Target, a DNA-binding response regulator from Winogradskyella: MNSNNSQKQIVSLLQELKLKNERLNTTQLLILLEHIKYLCINKTAINLIISSVRSLANKELLNADKLTERESEIVLLIAEGLQNIEIASRLNLSRSTIETHRKNIRKKLQLKGNGSLFAFALVYSIQSYQIIGG

Starting design, a 94-residue minibinder: SEEEEQIAILAAIAAEGDKEEFNALLARVREGIRERGDEDPDERFRQFVLSLLAELYKQDIALLIRGVEWIVDEFPDARPDIRSLLKDIFAGNQ

Backbone model:
Amino acid sequence: MNSNNSQKQIVSLLQELKLKNERLNTTQLLILLEHIKYLCINKTAINLIISSVRSLANKELLNADKLTERESEIVLLIAEGLQNIEIASRLNLSRSTIETHRKNIRKKLQLKGNGSLFAFALVYSIQSYQIIGG
Amino acid sequence: SEEEEQIAILAAIAAEGDKEEFNALLARVREGIRERGDEDPDERFRQFVLSLLAELYKQDIALLIRGVEWIVDEFPDARPDIRSLLKDIFAGNQ
């Protein structure tokens, strides 16, 4: 009985927001999900949803969703600790081409420190694994 | 606790962008753990770093990346430990 009443209240609130043409940005969506977590009996299900949304939101916040497939591939190889020569060999590209990709990646991600691309690559690779493999 | 205060100070220093002060304080924390002479000081330091990185992530993923960058630069043999710590942070999300 309480779950049916809560369901009605939730639908009514969402319909009210829809009529006002309100939109949730990523931060507001995460806040909503965290409060839904508070109300959920099944913590495993809501935790999985929150984890997935946080990973996608983190990619948007870091501009990682703007990386091309080739750029993402290079970032993952950087996370493995490969040097430019090794990355170039793996991808059958010149060392100069890899250096240009790294500069473009840094610009897209607004990274400034010398080791910042490697730190980003570590976080990105583990976060990407969470989205794909959990 | 003293650990919680040290983490809060390190997080504030990271937010201010002061790499030298951050690394200096972190090095002092590591030496303090070693000087206590307790069991397994390396594991205690790893747990401190885990708690620190979790706090940075809680505040801002950009701060997490900054902290990872600075720690890896100062302790280059820590890269395998950092991957494990990051996996714990993202799996736990608490």

The site is mostly helical. At its centre, target residues F118, A119, F120, L122, V123 and I126 form a hydrophobic surface, with L61 and L62 alongside. Around it lie the target's polar R54, N58 and Q130, the backbone of A79, and a loop that runs through G115 into a helix at S116.

The binder meets this surface with three helices. From helix 3, Y57 rests against target R54 and hydrogen bonds to target N58. Helix 4 lays I61, L64, I65, V68, E69 and V72 across the site, while helix 5 contributes R79, R83, L86, K87, F90 and N93.

Each mutant carries one swap and is compared with the template, the best design up to that point. Every structure and every effect on binding described here is computed, and none is measured.

## Mutant 1: E55S

E55S, in binder helix 3, is predicted to be neutral. Neither the glutamate nor the smaller, uncharged serine keeps up a contact with the target, so the interface probably has little use for this charge. Binder I61 picks up a contact with target L61, but that brings no clear advantage, and the starting design remains the template.

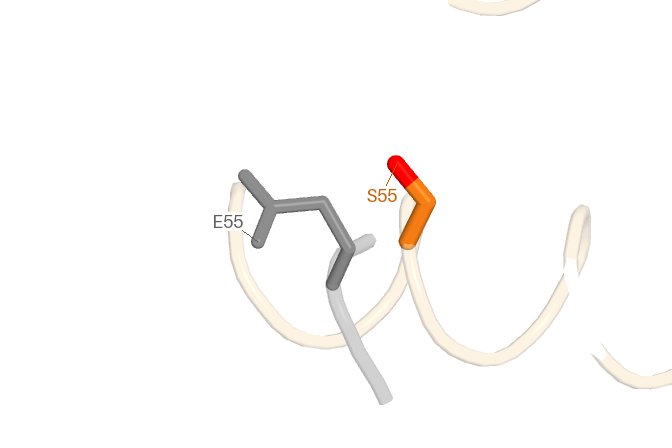
E55S, with the old side chain in gray and the new one in orange; target residues, blue in these close-ups, are too distant to be drawn here. In every panel, a dashed line is a polar contact in that particular model; the description keeps to bonds found in a majority of the models.

## Mutant 2: A91L

The helix 5 swap A91L is also predicted to be neutral. The alanine only grazes target Q130, and the larger leucine finds no lasting partner, so the added hydrophobic surface seems to go unused. Binder Y57 loses its contact with target R54 at no evident cost. The template keeps A91.

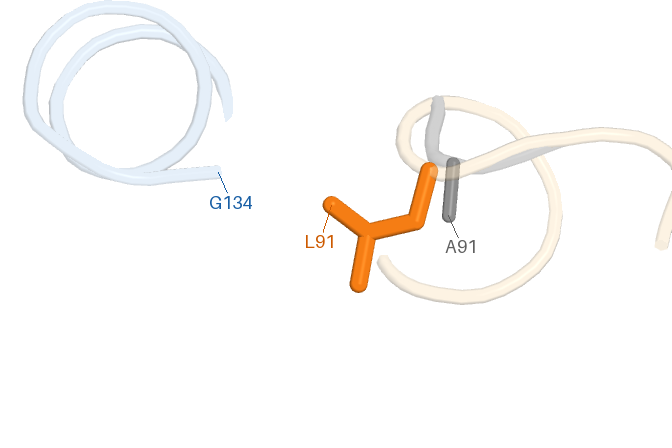
A91L near target G134, with the old binder laid onto the new pose.

## Mutant 3: R83L

R83L is predicted to be deleterious. From helix 5, the arginine hydrogen bonds to the backbone of target A79. Leucine cannot donate that bond and leans on target I126 instead. Elsewhere, the backbone of binder F90 gains a hydrogen bond to target Q130, and binder Y57 lets go of target R54. The new contacts apparently fail to replace the arginine's polar anchor, and R83 stays.

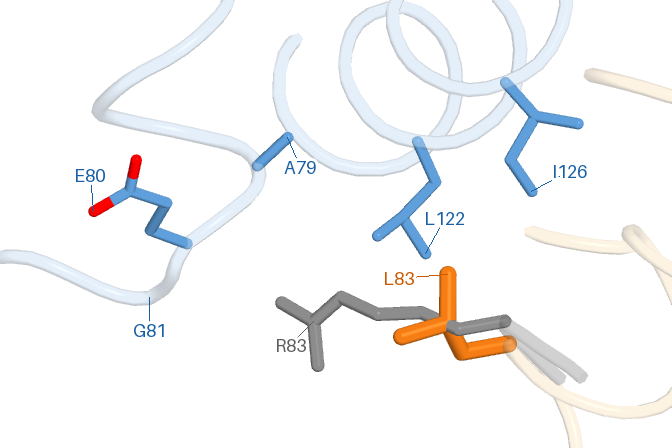
R83L with target A79, E80, G81, L122 and I126.

## Mutant 4: D73L

For D73L, in helix 4, the predicted effect is neutral. The aspartate brushes target G115 and the leucine brushes target N114, so either way the position merely skirts the loop. Binder R79 loses its contact with target F118, which suggests that this contact contributes little. The swap is not kept.

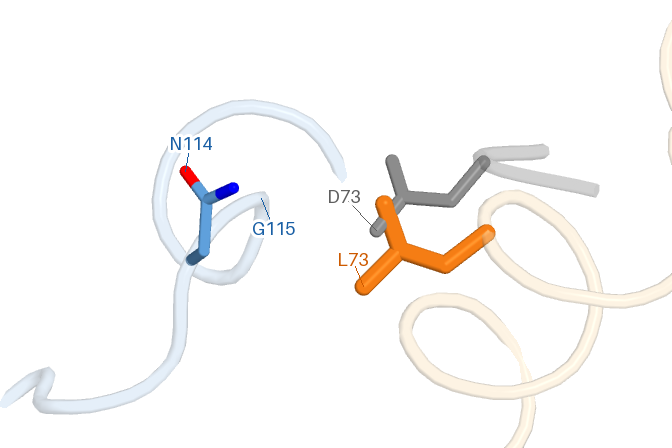
D73L beside target N114 and G115.

## Mutant 5: L86D

L86D is predicted to be strongly deleterious. The leucine sits in helix 5, nestled against target L122, V123 and I126, and with aspartate there the binder can no longer be placed reliably. A likely reason is that a short, charged side chain matches this patch in neither shape nor chemistry: burying a carboxylate strips away its water and offers no partner in return. The template retains L86.

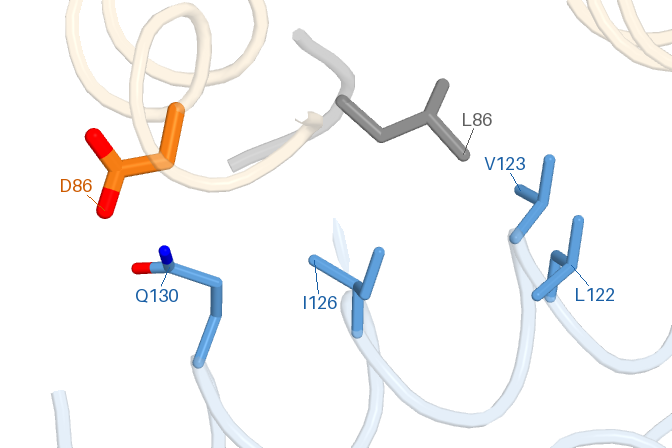
L86D laid onto the template's pose, with target L122, V123, I126 and Q130.

## Mutant 6: Y57L

Y57L, in helix 3, is predicted to be deleterious. Tyrosine provides a ring that lies against target R54 and a hydroxyl that can hydrogen bond to target N58. Leucine has neither, and the mutant yields no dependable model of the complex. Hydrophobic bulk alone seems insufficient at this polar edge, so the tyrosine is kept.

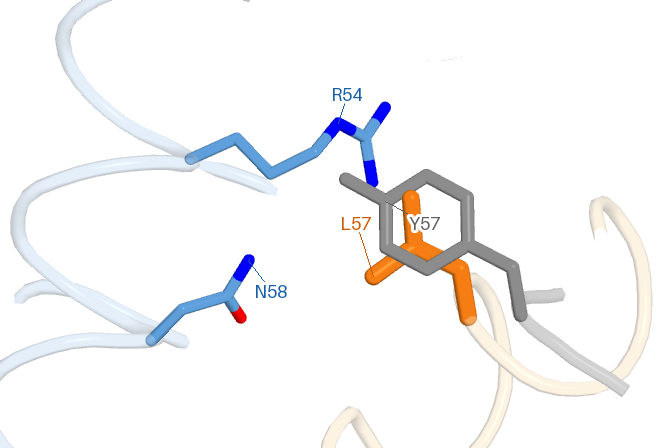
Y57L with target R54 and N58.

## Mutant 7: Y57I

With Y57I, the predicted effect is strongly deleterious. Isoleucine likewise cannot make the tyrosine's hydrogen bond to target N58, and the binder's placement again becomes uncertain. Since the contact with target R54 disappears harmlessly in the A91L mutant, the N58 bond is the likelier loss behind both results. The contacts do not show why isoleucine fares worse than leucine. Y57 remains.

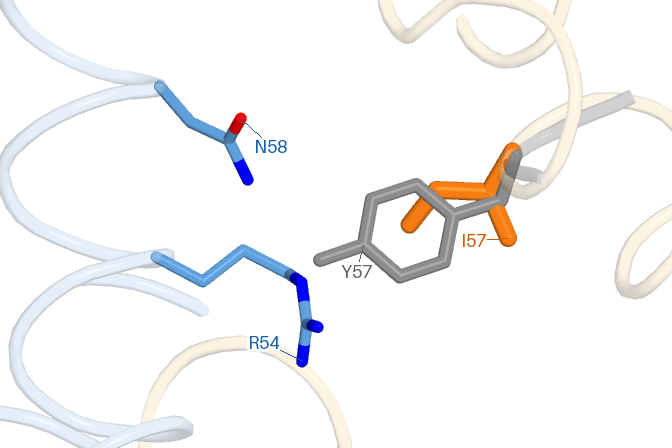
Y57I laid onto the template's pose, with target R54 and N58.

## Mutant 8: E69F

The helix 4 swap E69F is predicted to be strongly deleterious. The glutamate lies against target G115 and S116, where the loop turns into a helix, and the phenylalanine mutant has no well-defined binding mode. A helix start exposes backbone NH groups and generally suits an acidic neighbour. A rigid, nonpolar ring may be both too bulky and chemically mismatched here, and the template keeps E69.

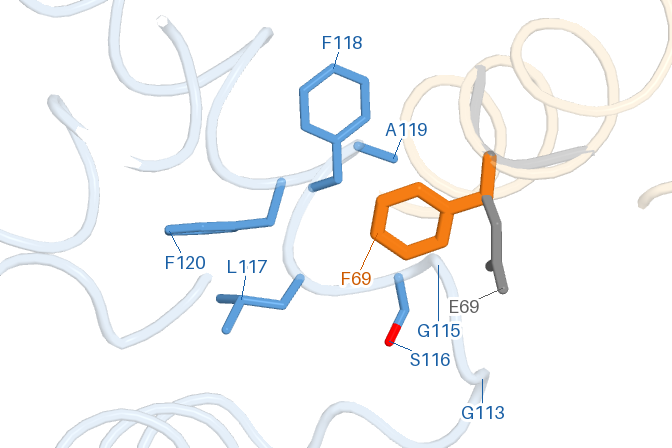
E69F laid onto the template's pose, with target G113 and the stretch from G115 to F120.

## Mutant 9: I65V

I65V is predicted to be strongly beneficial. In the middle of the interface, the helix 4 isoleucine touches target L62, A119, F120 and V123. Valine, shorter by one carbon, gives up L62 and holds on to the rest. Meanwhile, binder I61 gains a contact with target L61, and binder Y57 parts from target R54.

Those two side effects also appear separately in neutral mutants, so neither readily explains the gain. One plausible reading is that isoleucine slightly overfills the space, and valine lets the helix settle while staying hydrophobic and branched. This mutant becomes the template.

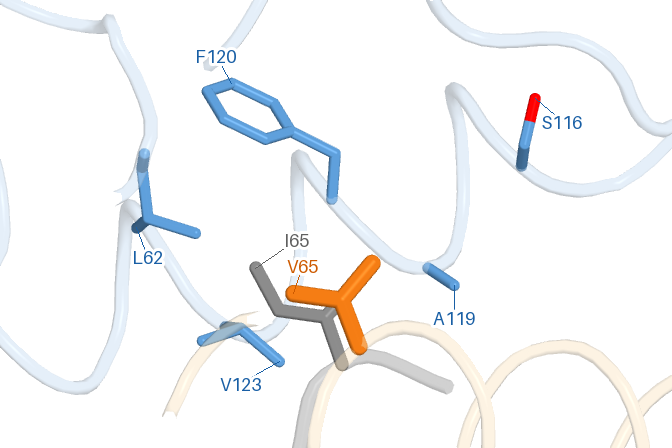
I65V among target L62, S116, A119, F120 and V123.

## Mutant 10: V68F

V68F, one turn further along helix 4, is predicted to be strongly deleterious. The valine sits against target A119, and the phenylalanine mutant cannot be docked with any certainty. Because alanine is so small, the two backbones probably come close here, leaving no room for a ring. V68 is retained.

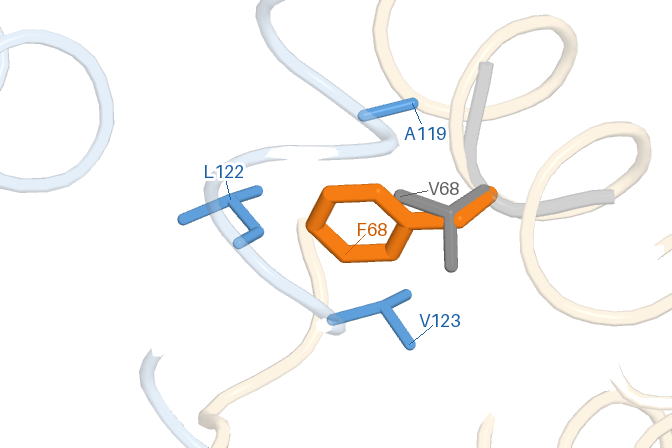
V68F laid onto the template's pose, with target A119, L122 and V123.

## Mutant 11: K58P

The binder swap K58P is predicted to be strongly deleterious. The lysine has no persistent contact with the target, yet proline leaves the complex poorly defined. The cause probably lies within the binder. Proline lacks the backbone NH that a helix uses for hydrogen bonding, and it could distort helix 3 right beside binder Y57. The lysine stays.

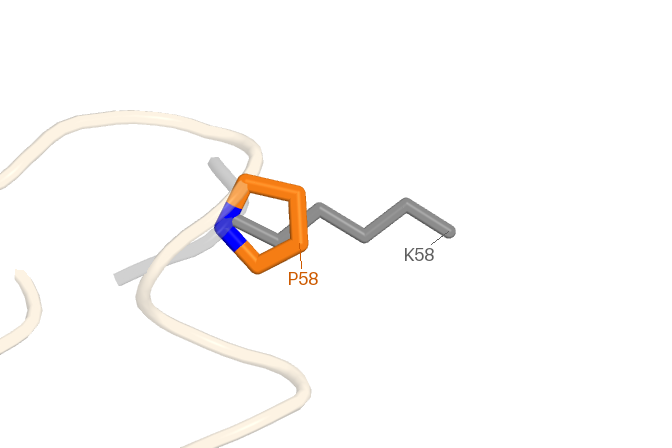
Binder K58P laid onto the template's pose, with no target residue near enough to draw.

## Mutant 12: L56P

A strongly deleterious effect is also predicted for L56P. This helix 3 leucine, on the other side of binder Y57, does not engage the target either, and again no trustworthy complex emerges. Proline may bend the helix or disturb the binder's own packing. A residue can thus support an interface without being part of it, and L56 is kept.

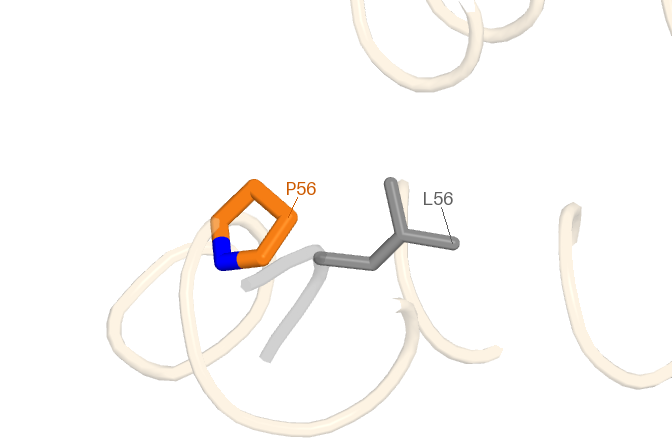
L56P laid onto the template's pose, with no target residue within drawing range.

## Mutant 13: R83M

R83M is predicted to be strongly deleterious. In the current template, the arginine bonds to the backbone of target A79 and also lies along target L122. Methionine preserves the L122 contact and adds target I126, but the hydrogen bond is gone, and binder F90 loses touch with target Q130. As with leucine, nonpolar contact seems a poor substitute for arginine's polar tip. The template is unchanged.

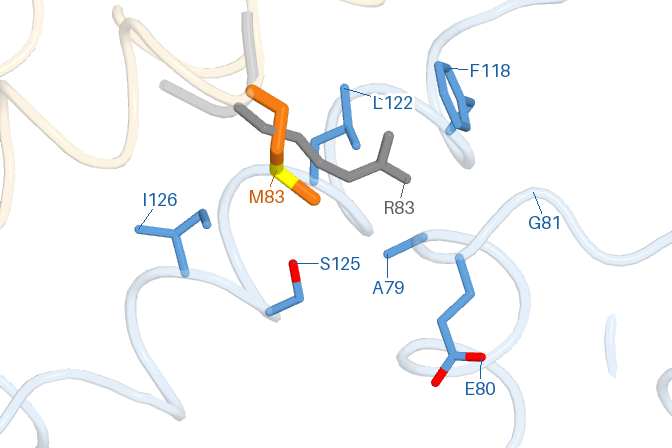
R83M with nearby target residues, including A79, F118, L122 and I126.

## Mutant 14: L86F

L86F is predicted to be strongly deleterious. Phenylalanine is hydrophobic, like the leucine that fits against target L122, V123 and I126, but the mutant finds no convincing position on the target. Taken with L86D, this suggests that the spot selects for shape as well as hydrophobicity, and that a broad, flat ring does not fit. Leucine stays.

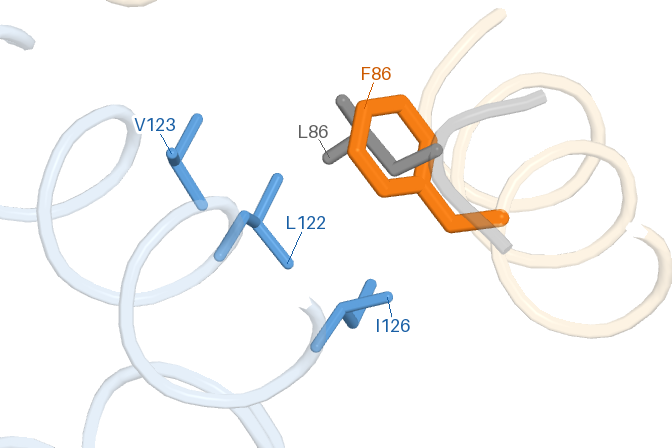
L86F laid onto the template's pose, with target L122, V123 and I126.

## Mutant 15: I61N

The prediction for I61N, in binder helix 4, is strongly deleterious. The isoleucine spans target N58, L61, L62 and V123, bridging two parts of the site. Asparagine keeps only target L61, the binder moves, and the hydrogen bond from binder Y57 to target N58 breaks. A polar amide probably cannot hold this largely hydrophobic junction together. I61 is retained.

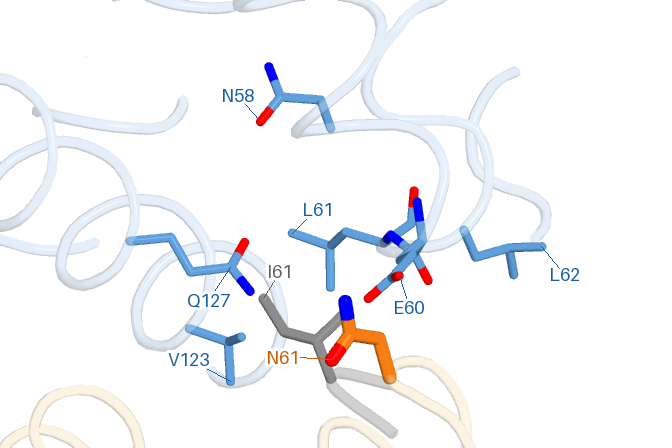
Binder I61N with surrounding target residues, including N58, L61, L62 and V123.

## Mutant 16: A62Q

A62Q, at the next position in binder helix 4, is predicted to be beneficial. The alanine makes no sustained contact, whereas glutamine reaches the backbone of target L61 and hydrogen bonds to it. The gain likely comes from adding a polar link at the rim while leaving the hydrophobic centre intact. This mutant, carrying both V65 and Q62, becomes the template.

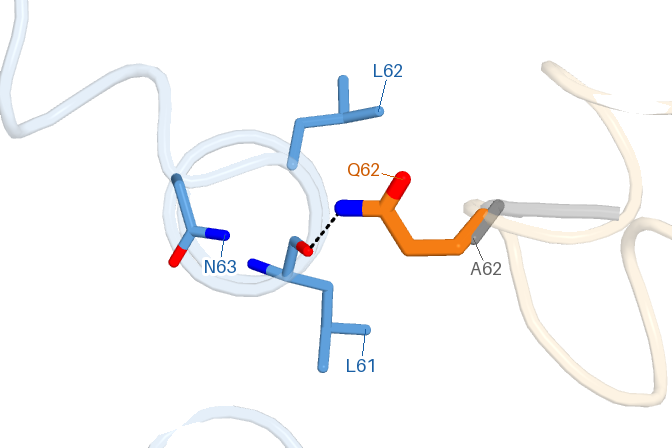
Binder A62Q with target L61, L62 and N63.

## Mutant 17: Q94E

At the binder's C-terminus, Q94E is predicted to be neutral. Glutamine makes only glancing contact with target K37 and R54, and glutamate does the same with target S51 and R54. A negative charge might be expected to suit these basic neighbours, but the chain end is probably too mobile and exposed to form a firm salt bridge. The swap is not carried forward.

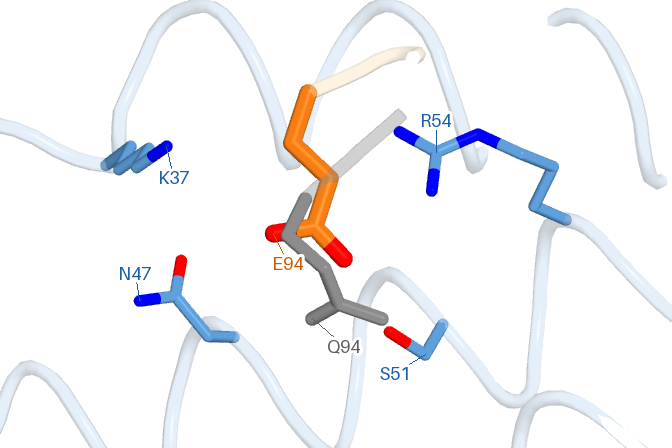
Q94E with target K37, N47, S51 and R54.

## Mutant 18: R79K

The binder swap R79K, in helix 5, is predicted to be neutral. Arginine and lysine both lie against target F118. Each has a long aliphatic stem and a positive tip, so the arginine's guanidinium group does not appear to be specifically needed here. The template keeps R79.

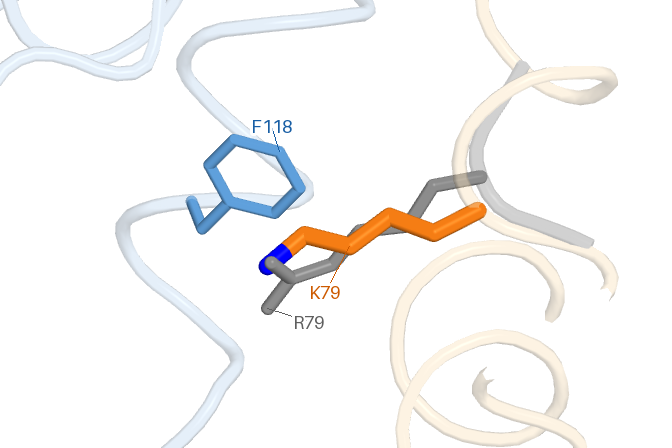
Binder R79K beside target F118.

## Mutant 19: R83N

R83N is predicted to be strongly deleterious. The template's arginine bonds to the backbone of target A79 and runs along target L122 and I126. Asparagine holds none of these contacts, and the binder sits differently on the target. Binder Y57 leaves target N58 for I126 and Q130, and binder V68 gains target L122. Binder V65 loses target F120, and binder E69 loses target G115.

Asparagine can donate hydrogen bonds but is probably too short to reach A79. All three replacements for R83 forfeit that bond, which suggests that the position needs both length and a donor. The arginine stays.

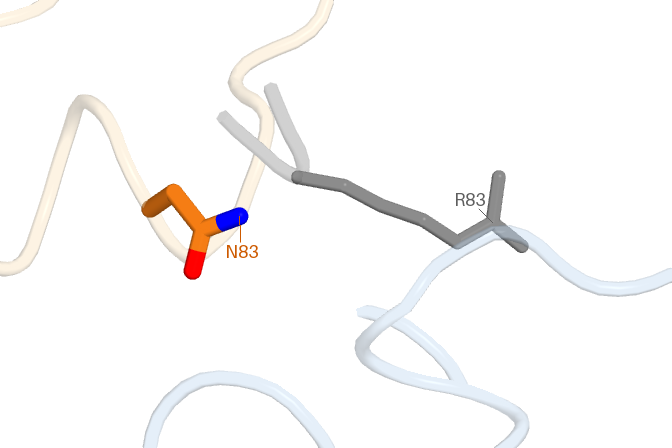
R83N with the old binder laid onto the new pose, and no target residue close enough to draw.

## What this target wants from a binder

The best design overall combines I65V and A62Q. Its interface is modelled with confidence, and it is predicted to bind far better than the starting design.

Final design: SEEEEQIAILAAIAAEGDKEEFNALLARVREGIRERGDEDPDERFRQFVLSLLAELYKQDIQLLVRGVEWIVDEFPDARPDIRSLLKDIFAGNQ

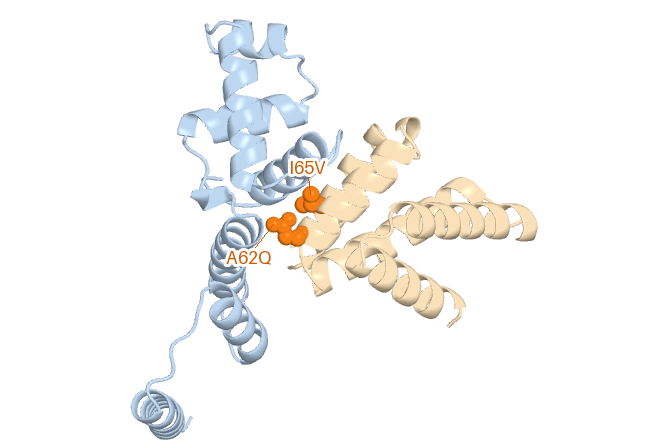
The final complex, with the target in pale blue, the binder in pale orange and the side chains changed by A62Q and I65V as orange spheres.

The predictions favor a closely fitted aliphatic centre. Binder I61 bridges target L61, L62 and V123, valines at binder positions 65 and 68 sit against target A119, and binder L86 covers target L122, V123 and I126. Position 65 does better with valine than with the larger isoleucine. Binder L64, V72, K87 and F90 extend the contact surface, although no swap tests them.

Around that centre, the predictions favor side chains long enough to reach specific hydrogen-bond partners: binder Y57 for target N58, binder Q62 for the backbone of target L61, and binder R83 for the backbone of target A79. Glutamate is preferred to phenylalanine at binder position 69, beside target G115 and S116. Binder positions 55, 73, 79, 91 and 94 accept the swaps tried but gain nothing from them.

In these models, the things to avoid in the binder are aromatic rings at 68, 69 and 86, polar or charged groups at 61 and 86, replacements that remove the hydrogen bonds of Y57 or R83, and proline in helix 3, even where it makes no contact with the target.